The target was a TOBE domain-containing protein from Dermacoccus, possibly a single domain of it.

Target sequence: MAGHSGFIGSPAMNLFEVPIKDGKVLLGTSSIPMPTSANPKANRVTLGIRPEDLAPADEGLKVDVVMVEELGADAYVYGKTQADGEEYQVMARVDGRRPPKKGDTIFFAPKTDHIHLFDVETGERVND

Starting design, an antibody Fv with heavy chain (HC) and light chain (LC), each numbered sequentially: VH: EVQLVESGGGLVQPGGSLRLSCAASGFPISFSILHWVRQAPGKGLEWVGLINTFFGQTIYDPKFQDRATISADNSKNTAYLQMNSLRAEDTAVYYCAREYALVIAYWGQGTLVTVSS VL: DIQMTQSPSSLSASVGDRVTITCRASRDIDDRLNWYQQKPGKAPKVLIYYTDRLLEGVPSRFSGSGSGTDYTLTISSLQPEDFATYYCLQDEDVPWTFGQGTKVEIK

The two are predicted to dock like this:
Amino acid sequence: MAGHSGFIGSPAMNLFEVPIKDGKVLLGTSSIPMPTSANPKANRVTLGIRPEDLAPADEGLKVDVVMVEELGADAYVYGKTQADGEEYQVMARVDGRRPPKKGDTIFFAPKTDHIHLFDVETGERVND
Amino acid sequence: EVQLVESGGGLVQPGGSLRLSCAASGFPISFSILHWVRQAPGKGLEWVGLINTFFGQTIYDPKFQDRATISADNSKNTAYLQMNSLRAEDTAVYYCAREYALVIAYWGQGTLVTVSS
Amino acid sequence: DIQMTQSPSSLSASVGDRVTITCRASRDIDDRLNWYQQKPGKAPKVLIYYTDRLLEGVPSRFSGSGSGTDYTLTISSLQPEDFATYYCLQDEDVPWTFGQGTKVEIK
């Protein structure tokens, strides 16, 4: 996903093209309220979530773990997931003391006040 | 053991081009983020750009965007930095570095590029 | 681009001294600040990530602190092996930018 003239997310940001319904962004089983400052021009948006803003949960975004990297007290999970019928590669930060292993399936929930939204066509940020 | 070895440095004429290699061992570059960082003699560190083979993207500092290309060859476990239209200010040691757990943590020893007429 | 202003640019200190190095970002970087040590002829080595998290094996005399735009690296009791150049790096937004460095020299 390449922007026209500008920056789209940071190097480690997870990007999902997902639908907007009833003022909420839909990711897996999660419904994320649109920030009041957001002004999307369509019924879809590019949703950006940093690895540290995906938290392990009992439900949400189902991730099949491909690789785990451990650094200090943290571990980073690299995996694959499905969102709105499309496959995505995903990164998430977890506690490094008991990290998941390659081949595990784990669920993540987004920190809803830490999302980034971009216009699907232009790549321009649509939230503050 | 994670190891990165840069090569391809040397003396280059102004206006010329260079292609630096970063041979990786101890990890597959096909699931990695590799950075290029340079350091002019006696000066500080400057980020050039990265390749994220996991997401399939390359990102550059805008000042290099129109003359730099970062690429990878997974079969050789090697990343590359191509730079064109070289100037004297491009004289630097060029490092290849692996991002690990979102931190630029493993560095090669660098390769020196000197741009001089 | 986020500018990182590091100070001082150099300092002279004795073994046992407390050393403080600061970095100021031109805008809020949300704690995404890393500290590197570089010795002559060597590549940089990461000491601290995400403001205050020490890498395994980094001596506890190193500590990081700060928030928003102002960040600090502290060496509580300088040792002979700590004479080096120190860099901060912000990784909030591309381009990732380093401070200009602080050279810590023996007095």

Structures and outcomes alike were computed with a structure prediction model, not measured, and real binding may differ.

The first round paired HC Phe54→Ile, in CDR-H2, with LC Asp30→Tyr, in CDR-L1. The affinity conferred by the two mutations was predicted to exceed that of the starting design, and both were carried forward. Phe54 had lain against the target's Tyr78 and Gln89, with a backbone hydrogen bond to Gln89; Ile54 sat against Met67 instead. Asp30 had made no steady contact, whereas Tyr30 covered the target's Arg50 and His116. An aromatic ring suits such neighbors, which may have helped, but the binder also shifted its pose, and the pair cannot be credited separately.

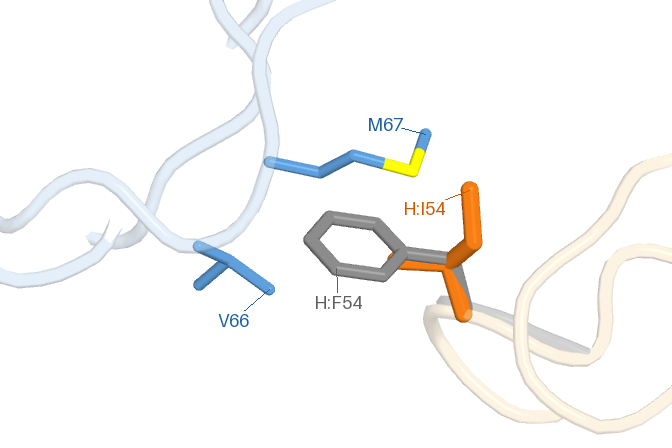
HC Phe54→Ile near the target's Val66 and Met67, with the old side chain gray, the new one orange, the target's residues blue, and the old binder laid onto the new pose. These views use one predicted model apiece and draw its polar contacts as dashes; a bond that most other predictions lack is treated as absent in the text.

The second round tested LC Val94→Ser, in CDR-L3. The mutation was likely a wash, by prediction, and it was not adopted. In the best design so far, Val94 rested on the target's Gly9; the smaller, polar serine only grazed it, and HC Val103 lost its contact with Leu71. Presumably Val94 had contributed little, since glycine offers no side chain to grip.

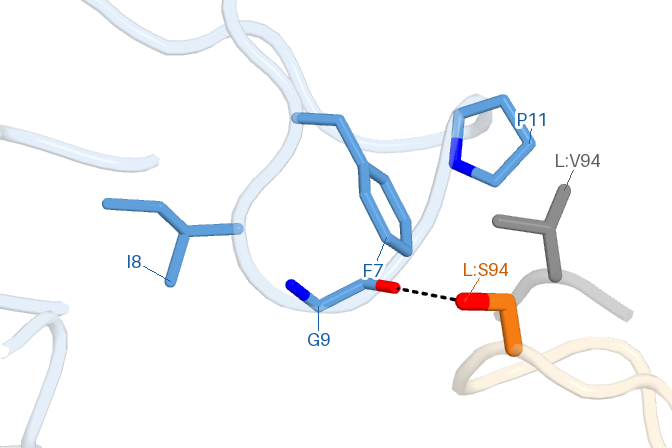
LC Val94→Ser beside the target's Phe7, Ile8, Gly9 and Pro11.

In the third round, HC Tyr100→Gly, in CDR-H3, was combined with LC Arg32→Lys, in CDR-L1. The predicted effect on binding was strongly unfavorable, and the best design so far stood. Tyr100 had lain against the target's Glu69 and Glu70, its side chain hydrogen-bonded to the backbone of Glu70. Arg32 had made only slight contact with Ala12 and Glu52. The model could not place the variant dependably, so its new contacts cannot be read. Glycine's lack of any side chain is a plausible cause, though this round alone could not clear the lysine.

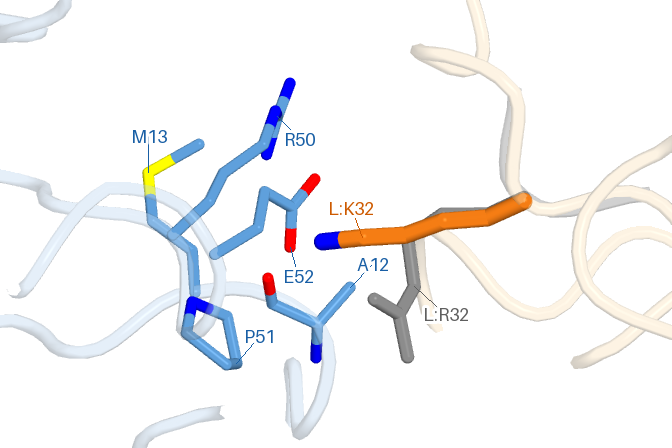
LC Arg32→Lys near the target's Ala12, Met13, Arg50, Pro51 and Glu52, with the variant laid onto the earlier design's pose.

The fourth round returned to LC position 94 with Val94→Thr. Against the target, the mutation was predicted to make for an unchanged binder, and valine stayed. Threonine is close to valine in size but carries a hydroxyl. Like serine, it merely skimmed Gly9, while LC Arg32 came near the target's Arg50, a pairing of like charges. The result again suggests that this position bore little of the binding.

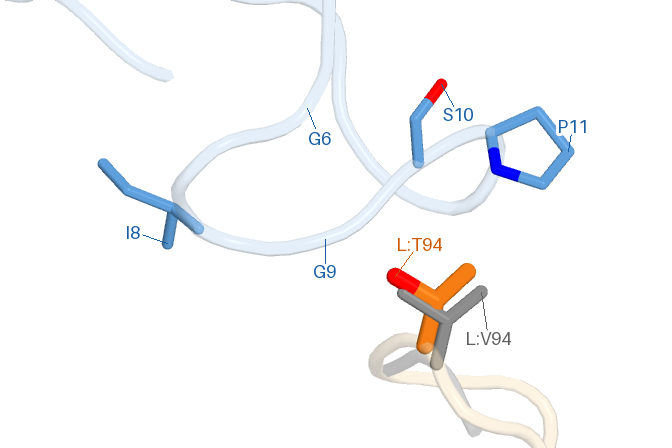
LC Val94→Thr beside the target's Gly6, Ile8, Gly9, Ser10 and Pro11.

The fifth round changed HC Tyr100→Asn and nothing else. Predicted affinity for the target after the mutation: greatly reduced. The best design so far was kept. Asparagine can form hydrogen bonds, but it is much smaller than tyrosine and has no aromatic ring. Again no dependable placement emerged, so the fate of the contacts with Glu69 and Glu70 is unknown. Polarity alone was apparently no substitute for tyrosine.

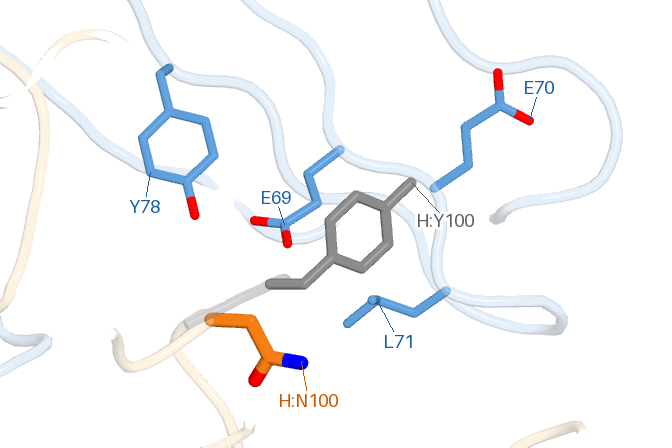
HC Tyr100→Asn near the target's Glu69, Glu70, Leu71 and Tyr78.

The sixth round tested HC Phe55→Met, in CDR-H2. The affinity it conferred was predicted to equal that of the best design so far, which remained in place. Phe55 had rested on the target's Tyr78 and Gln89; Met55 kept only Gln89. Nearby, HC Ile54 lost Met67, but LC Tyr49 gained a hydrogen bond to Asp74 and LC Arg53 settled against the same residue. These gains may have offset the losses.

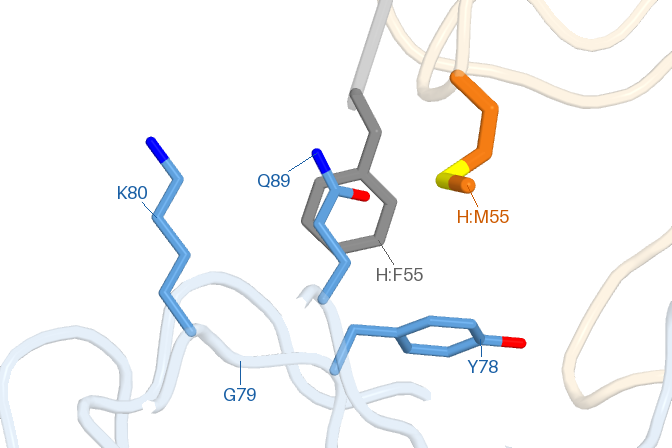
HC Phe55→Met near the target's Tyr78, Gly79, Lys80 and Gln89.

The seventh round placed a greasy side chain at HC position 100: Tyr100→Leu. By prediction, the mutation was likely a large setback, and tyrosine was retained. Leu100 still lay against Glu69 but lost both the contact with Glu70 and the hydrogen bond to its backbone. The pose shifted, and LC Tyr30 came away from Arg50. Leucine has bulk but no hydroxyl, asparagine has polarity but little bulk, and glycine has neither. Tyrosine probably served here by offering both.

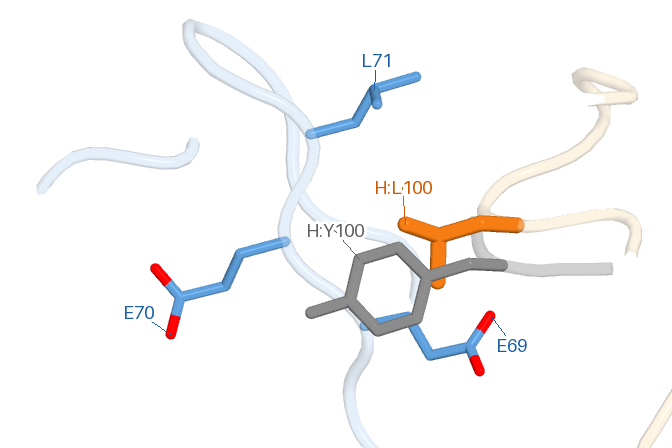
HC Tyr100→Leu near the target's Glu69, Glu70 and Leu71.

The eighth round tested HC Phe31→Glu, in CDR-H1. The predicted effect on binding was favorable, and Glu31 joined the best design so far. Phe31 had covered the target's Val66 and Met67. Glu31 gave up most of that surface, only brushing Met67 and Lys102. The likeliest reason is charge: an acidic side chain is attracted to the basic Lys102, even where direct contact is slight.

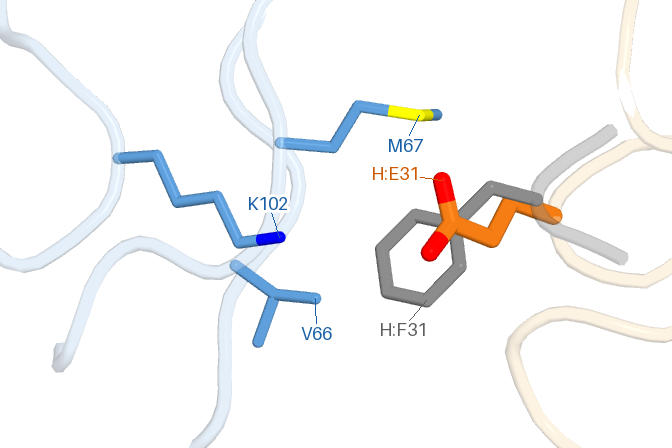
HC Phe31→Glu near the target's Val66, Met67 and Lys102.

The ninth round enlarged a side chain in CDR-H1 with HC Ile33→Phe. Against the target, it was predicted to make for an unchanged binder, and isoleucine stayed. Ile33 had only skirted the target's Tyr78, whereas Phe33 lay firmly against both Pro11 and Tyr78. HC Arg98 also formed a salt bridge with Glu69. The contacts do not explain why these additions brought no predicted gain.

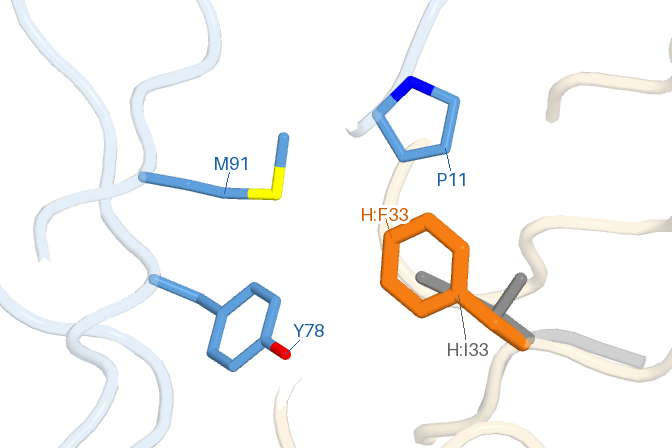
HC Ile33→Phe near the target's Pro11, Tyr78 and Met91.

The tenth round joined HC Phe55→Thr to HC Leu102→Gln, in CDR-H3. Predicted affinity for the target after the two mutations: unchanged. Neither was kept. Thr55 had only a slight touch on Gln89, where Phe55 had rested. Leu102 had lain against Pro51, Tyr76 and Tyr78; Gln102 met Tyr76 and Met91. The pose moved, costing HC Ile54 its contact with Met67 and LC Trp96 its contact with Pro11, while LC Tyr49 gained a hydrogen bond to Asp74. Whether one mutation masked the other's effect cannot be told.

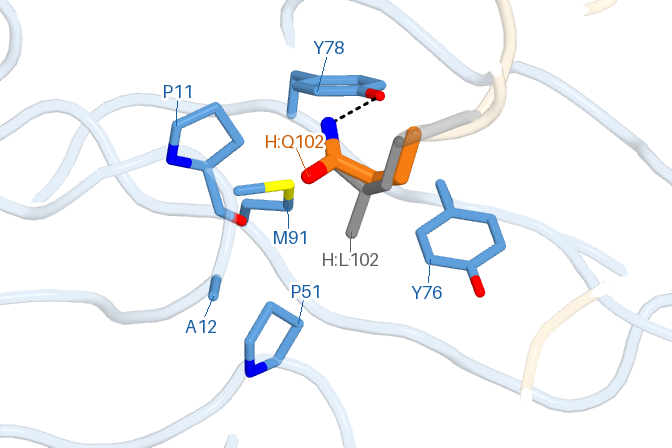
HC Leu102→Gln near the target's Pro11, Ala12, Pro51, Tyr76, Tyr78 and Met91.

The eleventh round shortened an acidic side chain in CDR-L3: LC Glu92→Asp. The affinity it conferred was predicted to exceed that of the best design so far, and Asp92 was carried forward. Glu92 had formed a salt bridge with the target's Arg50 and a backbone hydrogen bond to Ser10. Asp92 kept the salt bridge but lost the hydrogen bond, and LC Arg27 now lay near Arg50, like charge facing like. The retained charge fits a basic partner, but the contacts do not show why the shorter acid did better.

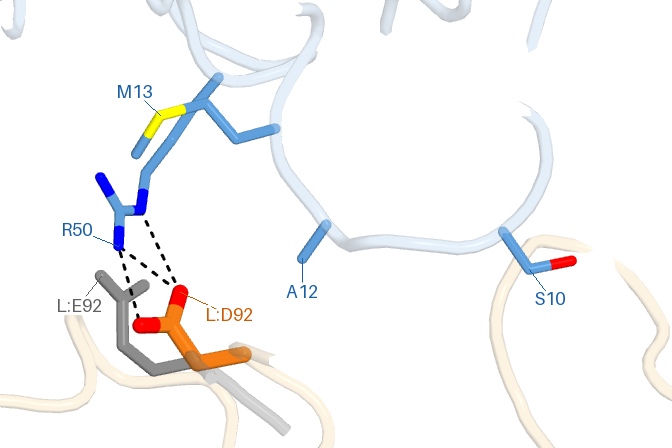
LC Glu92→Asp near the target's Ser10, Ala12, Met13 and Arg50.

The twelfth round combined HC Glu31→Gln with LC Arg53→Phe, in CDR-L2. By prediction, the pair was likely a severe setback, and both original residues stayed. Glu31 had by now formed a salt bridge with Lys102; the uncharged Gln31 only grazed Met67. Arg53 had a salt bridge with Asp74, despite lying near the like-charged Arg93, and Phe53 made just slight contact with the two. Losing two charge pairings probably hurt, though the share due to each mutation is unknown.

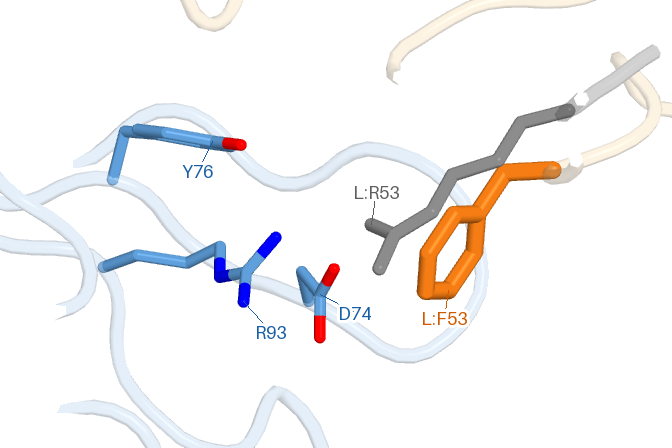
LC Arg53→Phe near the target's Asp74, Tyr76 and Arg93.

The thirteenth round tested HC Ile33→Leu with LC Leu55→Ile, in CDR-L2. The predicted effect on binding was null, and neither was adopted. Both swaps exchanged one branched hydrocarbon side chain for another of the same size. Position 33 still touched Tyr78 lightly, and position 55 did the same with Leu71. Such similar side chains at lightly used positions would be expected to change little.

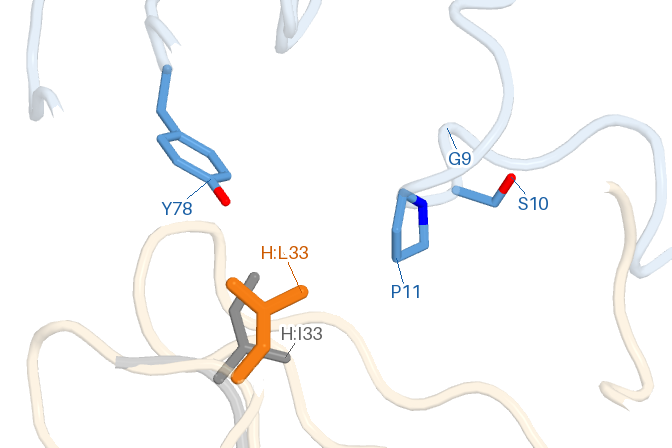
HC Ile33→Leu near the target's Gly9, Ser10, Pro11 and Tyr78.

The fourteenth round tested HC Leu102→Arg. Against the target, it was predicted to make for a better binder, and Arg102 was carried forward. Leu102 had lain against Pro51, Tyr76 and Met91; Arg102 kept the last two. HC Ile33 gained Tyr78, HC Ala101 gained Glu69, and LC Arg32 formed a salt bridge with Glu52, while LC Tyr50 lost its hydrogen bond to Glu52. Arginine's long side chain can lie along an aromatic ring such as Tyr76, which may have favored it here.

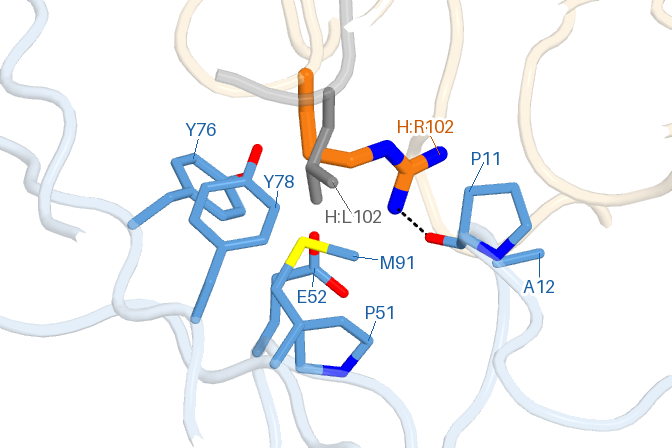
HC Leu102→Arg near the target's Pro11, Ala12, Pro51, Glu52, Tyr76, Tyr78 and Met91.

This left the fourteenth-round design as the best overall, with a predicted affinity far better than the starting design's. It carried HC Glu31, Ile54 and Arg102 and LC Tyr30 and Asp92.

Best design: VH: EVQLVESGGGLVQPGGSLRLSCAASGFPISESILHWVRQAPGKGLEWVGLINTIFGQTIYDPKFQDRATISADNSKNTAYLQMNSLRAEDTAVYYCAREYARVIAYWGQGTLVTVSS VL: DIQMTQSPSSLSASVGDRVTITCRASRDIYDRLNWYQQKPGKAPKVLIYYTDRLLEGVPSRFSGSGSGTDYTLTISSLQPEDFATYYCLQDDDVPWTFGQGTKVEIK

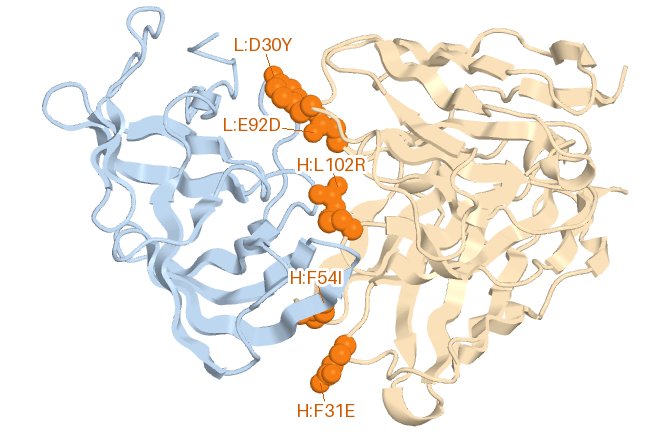
The whole final complex, with the target pale blue, the binder pale orange, and the side chains that differ from the start shown as orange spheres.

The predictions favored a binder that matched this target's charges around a core of aromatic and hydrophobic contacts. The clearest requirement was tyrosine at HC 100, beside Glu69 and Glu70: asparagine and leucine each failed badly alone, as did glycine alongside a second mutation. At HC 102, over Tyr76 and Met91, arginine was preferred to leucine. Glutamine there brought no gain, but it was tried only with a change at HC 55.

Opposite charges mattered at the edges. An acid at HC 31 suited Lys102 better than phenylalanine did, and aspartate at LC 92 was favored over glutamate for Arg50. Arginine at LC 53, facing Asp74, is best kept; its replacement by phenylalanine fared badly, but only together with the loss of the acid at HC 31. Isoleucine at HC 54 and tyrosine at LC 30 were favored as a pair, their separate merits untested.

Other positions were more forgiving. LC 94 accepted serine or threonine, HC 33 accepted phenylalanine, and HC 55 accepted methionine, all without predicted gain. What the predictions advise against is trimming or greasing HC 100, stripping charge from both HC 31 and LC 53 at once, and assuming that more contact alone means tighter binding.